Designing a minibinder against a BrnT family toxin

The target was a BrnT family toxin from Verrucomicrobiales: MEFDWLDASFDLSNITPKEIEESFEDPFAVRLLPDGEYAENNTRFFCLGRSVSNRSIFSLFWTDGKLYRVIVSREMTEEEQGLYERLKAQAV

The starting design was a helical minibinder of 65 residues: SKREAWKALLRVMERAQREGKSVRKALRELVEETGDPDFRYLYEELSGRESSNEFLVALFEEAQQ

Structure prediction before any mutation:
């Protein structure tokens, strides 16, 4: 999994690239395709995942299957945390 | 409103994940099942090209309130 941070358009001083990358490696990470089919055209994804330090991160990203470009990240809201927990519980 | 649209999108994504289907298919089914204008709004906006990135970012940021 390789990330492209060169042209990041959002603030990375609070949630760092390392923390975001860790959230994508969360074994319970939920990855969702908001605009449908896989990464050929304007395919974008959401990722709900926790970092190694258990920071709950919600990211919007693009990928072509090799390179990942994060469009924006922030901490999960309570509603989004609930979604993550519900989907995690069902995966068990 | 954008807040309501975001909440609707979360429900679409949850359904898509639970049923192993695409977000587009889950969204279309919810439009047909409920007739809810929030789901139809999402379906139309997510079909656009350039505006869909700005749209998703705007929803994403609105949810923080």
């Amino acid at each position: 999994m390789e990330f492209d941070w060169l042209d990041a358009s959002f603030d990375l001083s609070n949630i760092t690239p390392k923390e975001i990358e860790e959230s994508f490696e969360d074994p319970f990470a939920v990855r969702l395709l908001p605009d449908g089919e896989y990464a050929e055209n304007n395919t974008r994804f959401f990722c709900l995942g926790r970092s190694v330090s258990n920071r709950s991160i919600f990211s919007l990203f693009w990928t072509d299957g090799k390179l990942y470009r994060v469009i924006v990240s922030r901490e999960m809201t309570e509603e989004e945390q609930g979604l993550y927990e519900r989907l995690k519980a069902q995966a068990v | 409103s954008k807040r309501e649209a975001w909440k609707a999108l979360l429900r679409v994504m949850e359904r898509a994940q639970r049923e192993g289907k695409s977000v587009r298919k889950a969204l279309r089914e919810l439009v047909e099942e409920t007739g809810d204008p929030d789901f139809r709004y999402l379906y139309e906006e997510l079909s656009g090209r350039e505006s869909s990135n700005e749209f998703l970012v705007a929803l994403f940021e609105e949810a923080q309130q």

The site combined a hydrophobic strand surface (target L32, F46, F58, L60 and V72), a neighboring helix (E79 to Q90) and charged residues around the edge (D35, R44 and R74). Binder helix 1 spanned the strands and the target helix, while helix 4 set F60 against the strands. All structures and outcomes here came from prediction rather than measurement, and real binding may differ. Every mutation was made in the binder.

1. The first mutant combined R18->N in helix 1 with R24->Y in helix 2. R18 had hydrogen-bonded to target Q90, close to the like charge of R86, and R24 had grazed target D35. The pair was predicted to be neutral. Both new residues only brushed the target, so relief from repulsion may have offset the lost bond.

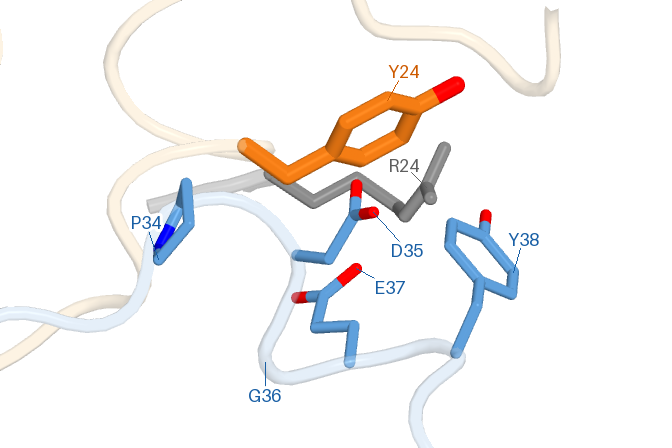
R24->Y near target P34, D35 and Y38, with the old side chain gray, the new one orange and target residues blue. Dashes in these pictures mark polar contacts in a single prediction; the text follows the consensus of the predictions, so the two can differ.

2. F60->Y and A63->D changed helix 4. F60 had nestled among target F58, L60 and V72, with a backbone hydrogen bond to R74, which A63 grazed. The calculation had no real preference. In a shifted pose, Y60 gave up target R74 but reached F46, while D63 made no lasting contact. Either aromatic ring seemed able to cover this patch.

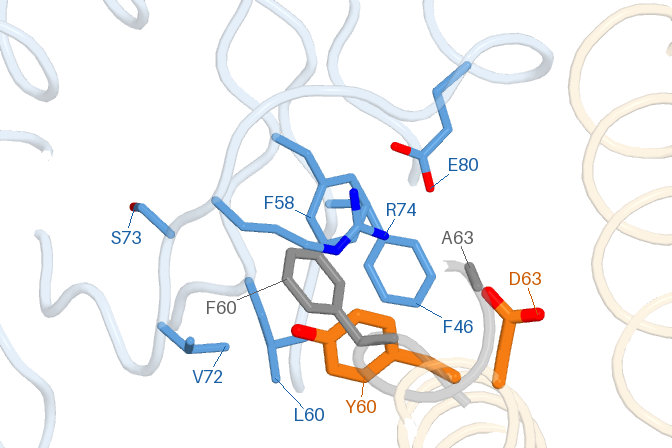
F60->Y and A63->D with target F46, F58, L60, V72 and R74.

3. Next came E14->N and L56->Q. E14 had lain against target L83 and formed a salt bridge with R86, and L56 had touched target L60. This mutant was expected to be a much weaker binder. It could not be placed reliably, perhaps because it gave up both a charge pair and a hydrophobic contact.

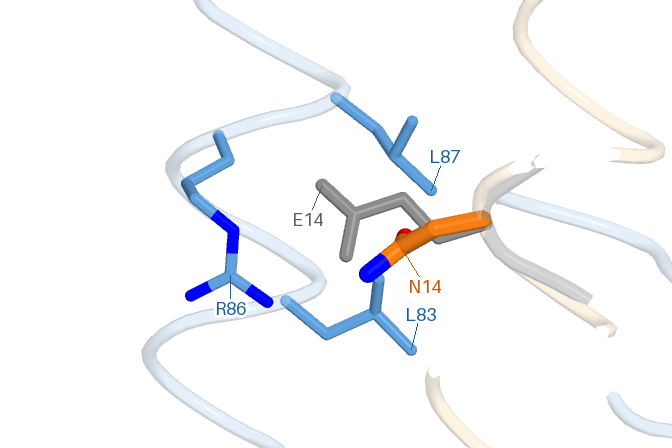
E14->N, overlaid on the earlier pose, with target L83, R86 and L87.

4. N53->I and A63->P replaced helix 4 residues that had lightly touched target R44 and R74, respectively. The mutant performed on par with the running best in silico. I53 settled against target R44 and I71, to no evident advantage, and P63 remained peripheral.

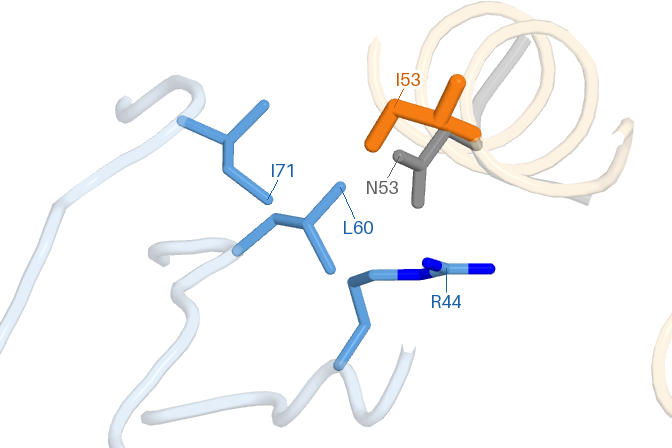
N53->I with target R44, L60 and I71.

5. A63->P was then paired with R49->M, in a loop where the arginine had skimmed target N42 and R44. The predicted effect was neutral. Neither new residue held a contact, suggesting that these positions contributed little.

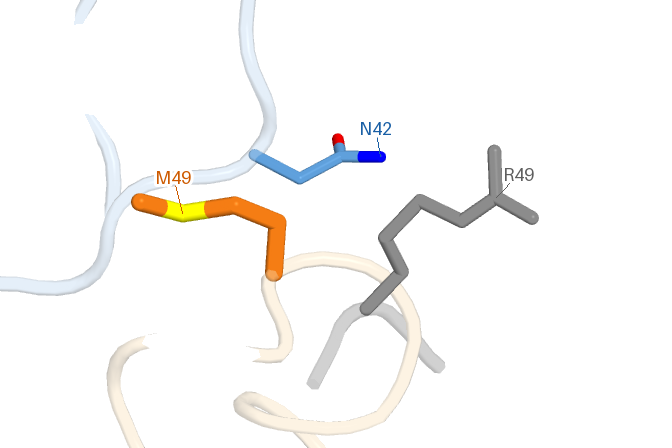
R49->M beside target N42.

6. R49->A accompanied L56->Y, replacing that same arginine and the leucine resting on target L60. Expected binding was about unchanged. A49 stayed clear of the target and Y56 reached target P34 and F46, but binder S52 lost its hydrogen bond to target R44, possibly an even trade.

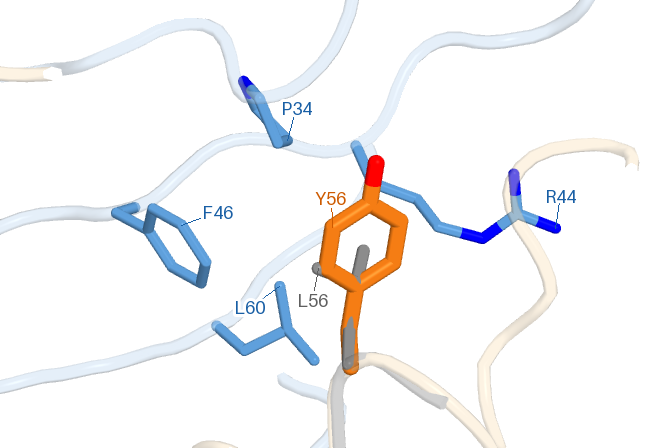
L56->Y with target P34, R44, F46 and L60.

7. A5->P and Q17->K both fell in helix 1. A5 had made no lasting contact, whereas Q17 had rested on target V30, L32 and L87. The mutant outperformed the starting design in silico and became the running best, carrying both mutations forward. P5 stayed off the target. K17 kept target L32 and L87 and hydrogen-bonded to the R31 backbone, as suits a long aliphatic chain with an amine tip. The pose also shifted, letting binder N53 bond to the backbone of target R44 and binder E54 form a salt bridge with its side chain. These polar links plausibly helped, though neither mutation was tested alone.

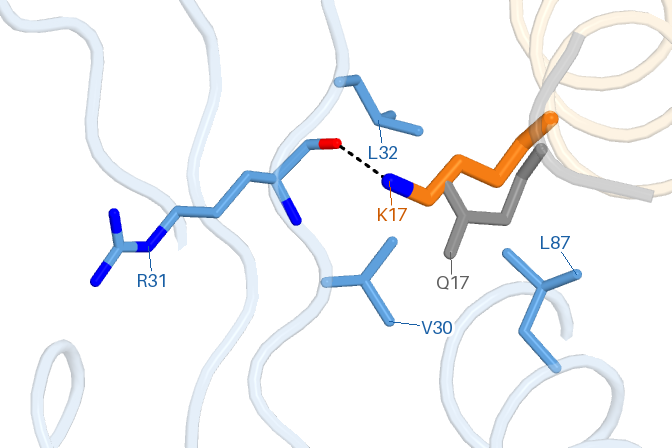
Q17->K with target V30, R31, L32 and L87.

8. R11->L changed a residue with no stable contact, and R18->E reversed the charge that had touched target Q90 near R86. The calculation strongly disfavored the pair. L11 remained free and E18 still bonded to target Q90, but the pose moved, and binder K17 and N53 lost their bonds to the target backbone. Any relief from repulsion apparently could not compensate for the rearrangement.

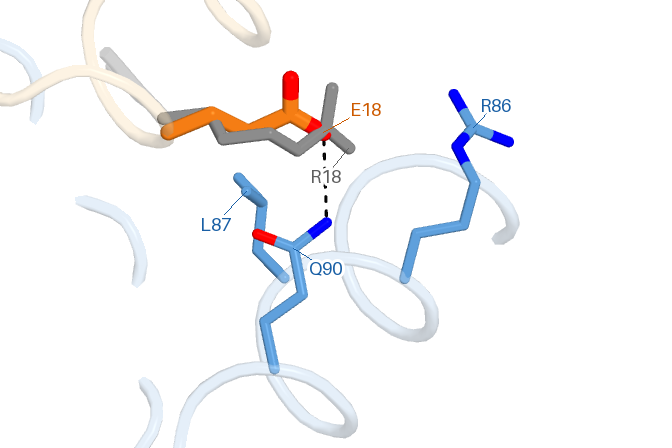
R18->E with target R86, L87 and Q90.

9. E50->K altered a loop residue away from the target, and N53->T replaced the asparagine bonded to the target R44 backbone. Together they were predicted to be highly deleterious. T53 still hydrogen-bonded to target R44, but binder E54 and V57 lost hold of that arginine, and binder F60 left target F46. Disturbed contacts around R44 were a likely cause, although the charge reversal may also have mattered.

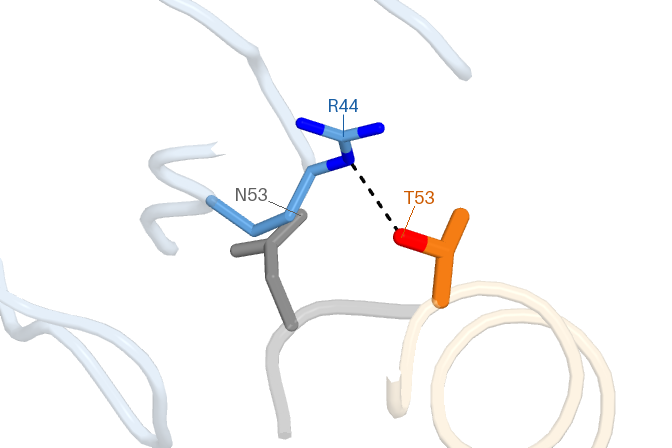
N53->T beside target R44, with the old binder overlaid on the new pose.

10. S22->E and V57->L changed a loop serine that had grazed target D35 and a helix 4 valine seated against target R44 and L60. The mutant underperformed badly in silico. No trustworthy complex emerged. Glutamate might have repelled D35, or leucine might have crowded the valine's space.

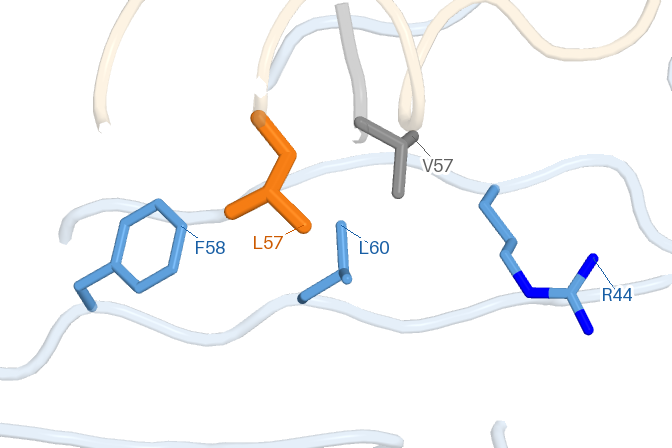
V57->L with target R44, F58 and L60.

11. V23->I enlarged a helix 2 residue lying against target P34 and D35, while D38->E lengthened a helix 3 residue without lasting contacts. The calculation neither favored nor disfavored this mutant. E38 stayed free, and I23 spread onto target L32, L33 and F46 as the pose shifted. The extra hydrophobic contact may have balanced the loss of the bonds from binder K17 and N53 to the target backbone.

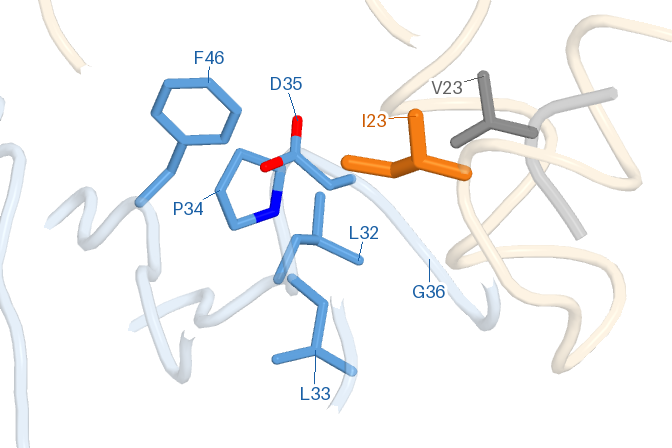
V23->I with target L32, L33, P34, D35 and F46.

12. E50->P and N53->Y revisited the free loop residue and the asparagine bonded to target R44. Much weaker binding was expected. The placement was uncertain, leaving open whether tyrosine disrupted the R44 contacts or proline distorted the loop.

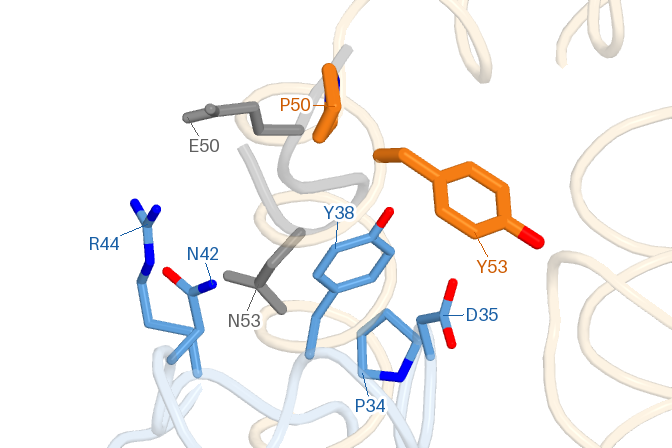
N53->Y and E50->P, overlaid on the earlier pose, with target D35, Y38, N42 and R44.

13. R11->Y and R18->Q replaced the non-contacting arginine and the one bonded to target Q90. The pair was heavily disfavored by the calculation, which found no dependable pose. The contacts offered no clear explanation, since N18 had been tolerated in the starting design.

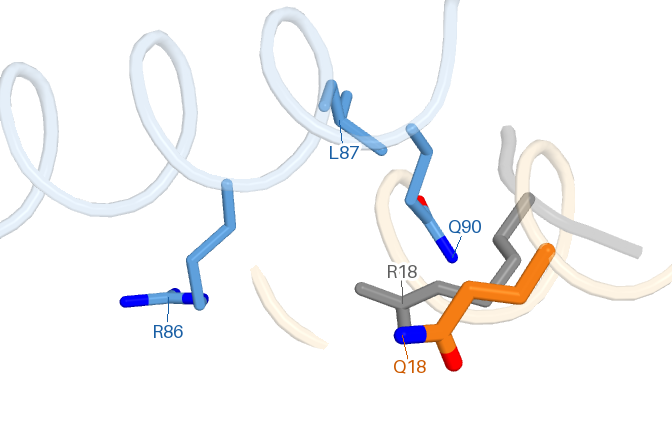
R18->Q with target R86, L87 and Q90.

14. M13->L was combined with S52->R. M13 had covered target L32 and F46, and S52 was by now hydrogen-bonded to target D35. The predicted effect was severely deleterious, and the binding mode was unresolved. Branched leucine may have fitted less well than flexible methionine, or arginine may have been too bulky despite complementing D35.

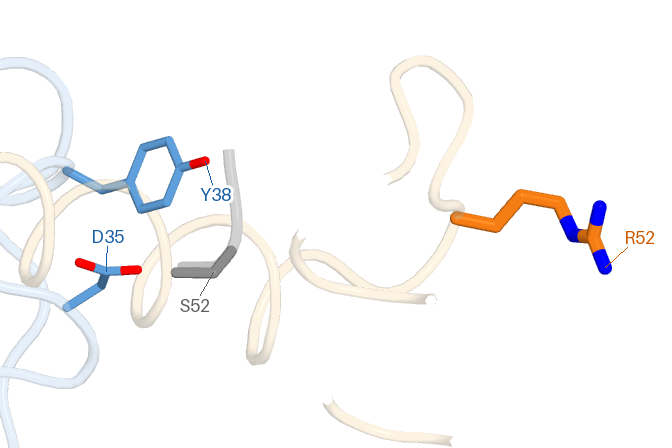
S52->R, overlaid on the earlier pose, with target D35 and Y38.

15. E14->Q and E54->I removed the acids paired with target R86 and R44, respectively. In silico, the mutant underperformed by a wide margin and lacked a reliable pose. Glutamine preserved the shape of E14, so the lost charge at one or both positions was a plausible cause.

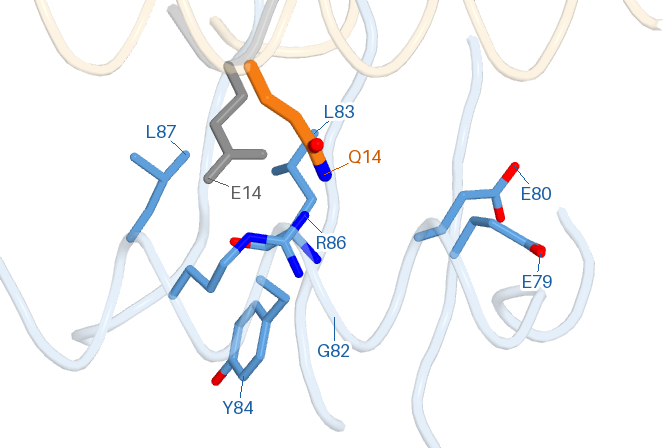
E14->Q, overlaid on the earlier pose, with target L83, R86 and L87.

16. E14->R and E54->K made the same two salt-bridging residues basic. This mutant was expected to be a far weaker binder. It yielded no convincing complex, consistent with positive charges facing both target arginines.

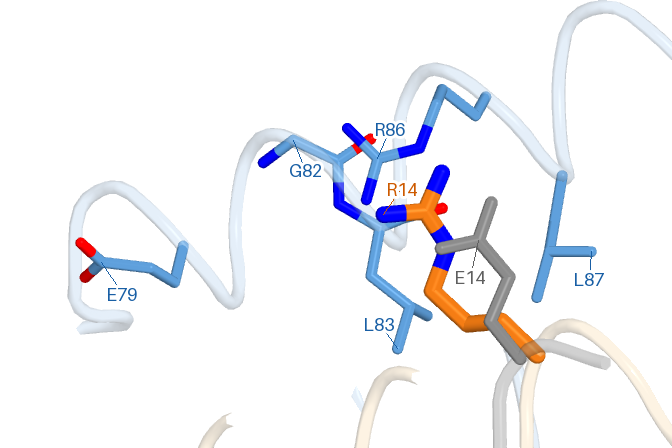
E14->R, overlaid on the earlier pose, with target L83, R86 and L87.

17. R18->K kept the charge beside target Q90, while E54->L removed the partner of target R44. The calculation strongly disfavored the combination and could not position it with confidence. The missing salt bridge was again a suspect, though lysine could not be cleared.

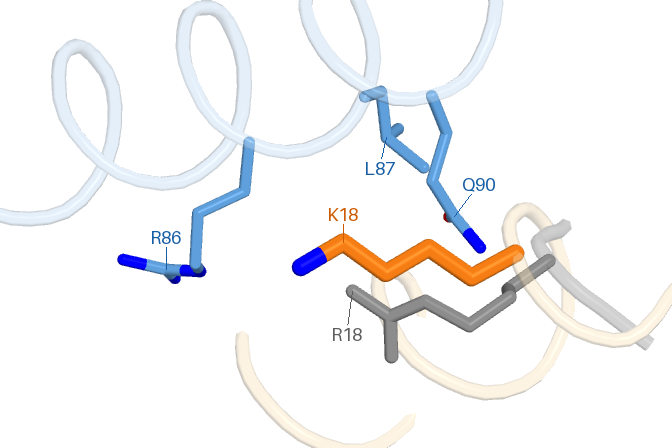
R18->K, overlaid on the earlier pose, with target R86, L87 and Q90.

18. S52->P and L56->A changed helix 4, where S52 had bonded to target D35 and L56 was now leaning on target P34. The pair was predicted to be highly beneficial, and this mutant became the running best. P52 only skimmed target D35, and A56 sat against target F46. Proline may have stiffened the start of the helix, or alanine may have allowed closer seating. Touching F46 was probably not the whole explanation, since Y56 had done so without a gain.

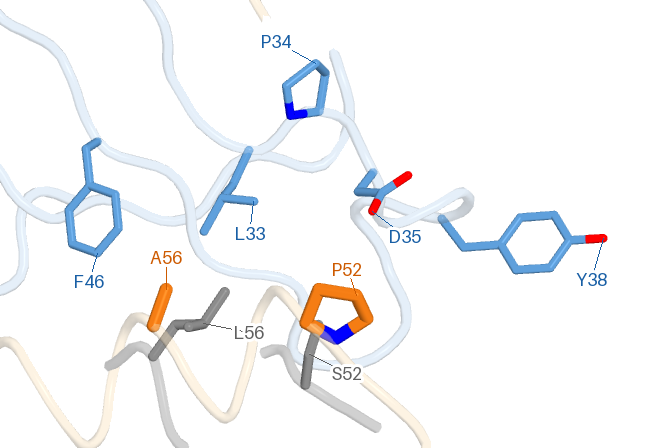
L56->A and S52->P with target L33, P34, D35, Y38 and F46.

The best design overall carried A5->P, Q17->K, S52->P and L56->A. It far outperformed the starting design in silico, with a confidently predicted interface: SKREPWKALLRVMERAKREGKSVRKALRELVEETGDPDFRYLYEELSGRESPNEFAVALFEEAQQ

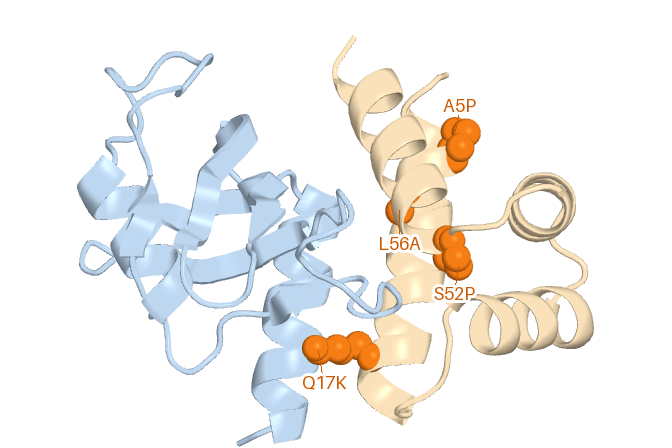
The final complex, with the target pale blue, the binder pale orange and side chains differing from the start as orange spheres.

Against this target, the predictions favored a hydrophobic center bordered by acids. Binder W6, M13, A56, V57 and F60 covered the target strands around F46, F58 and L60, with tyrosine tolerated at position 60, while binder L10 lay against the target helix. Binder E14 paired with target R86, and binder E54 and E61 with target R44. Binder K17 and N53 supplied hydrogen bonds to the target backbone. The favored combinations were proline at 5 with lysine at 17, and proline at 52 with a small residue at 56.

The clearest thing to avoid was losing the acid at binder position 14 or 54, since every such mutant was strongly disfavored. Replacing N53 once it engaged R44, or changing R11 and R18 together, also fared poorly, and added bulk at 53 or 56 brought no predicted gain. Because mutations always came in pairs, these preferences for individual residues remained inferences.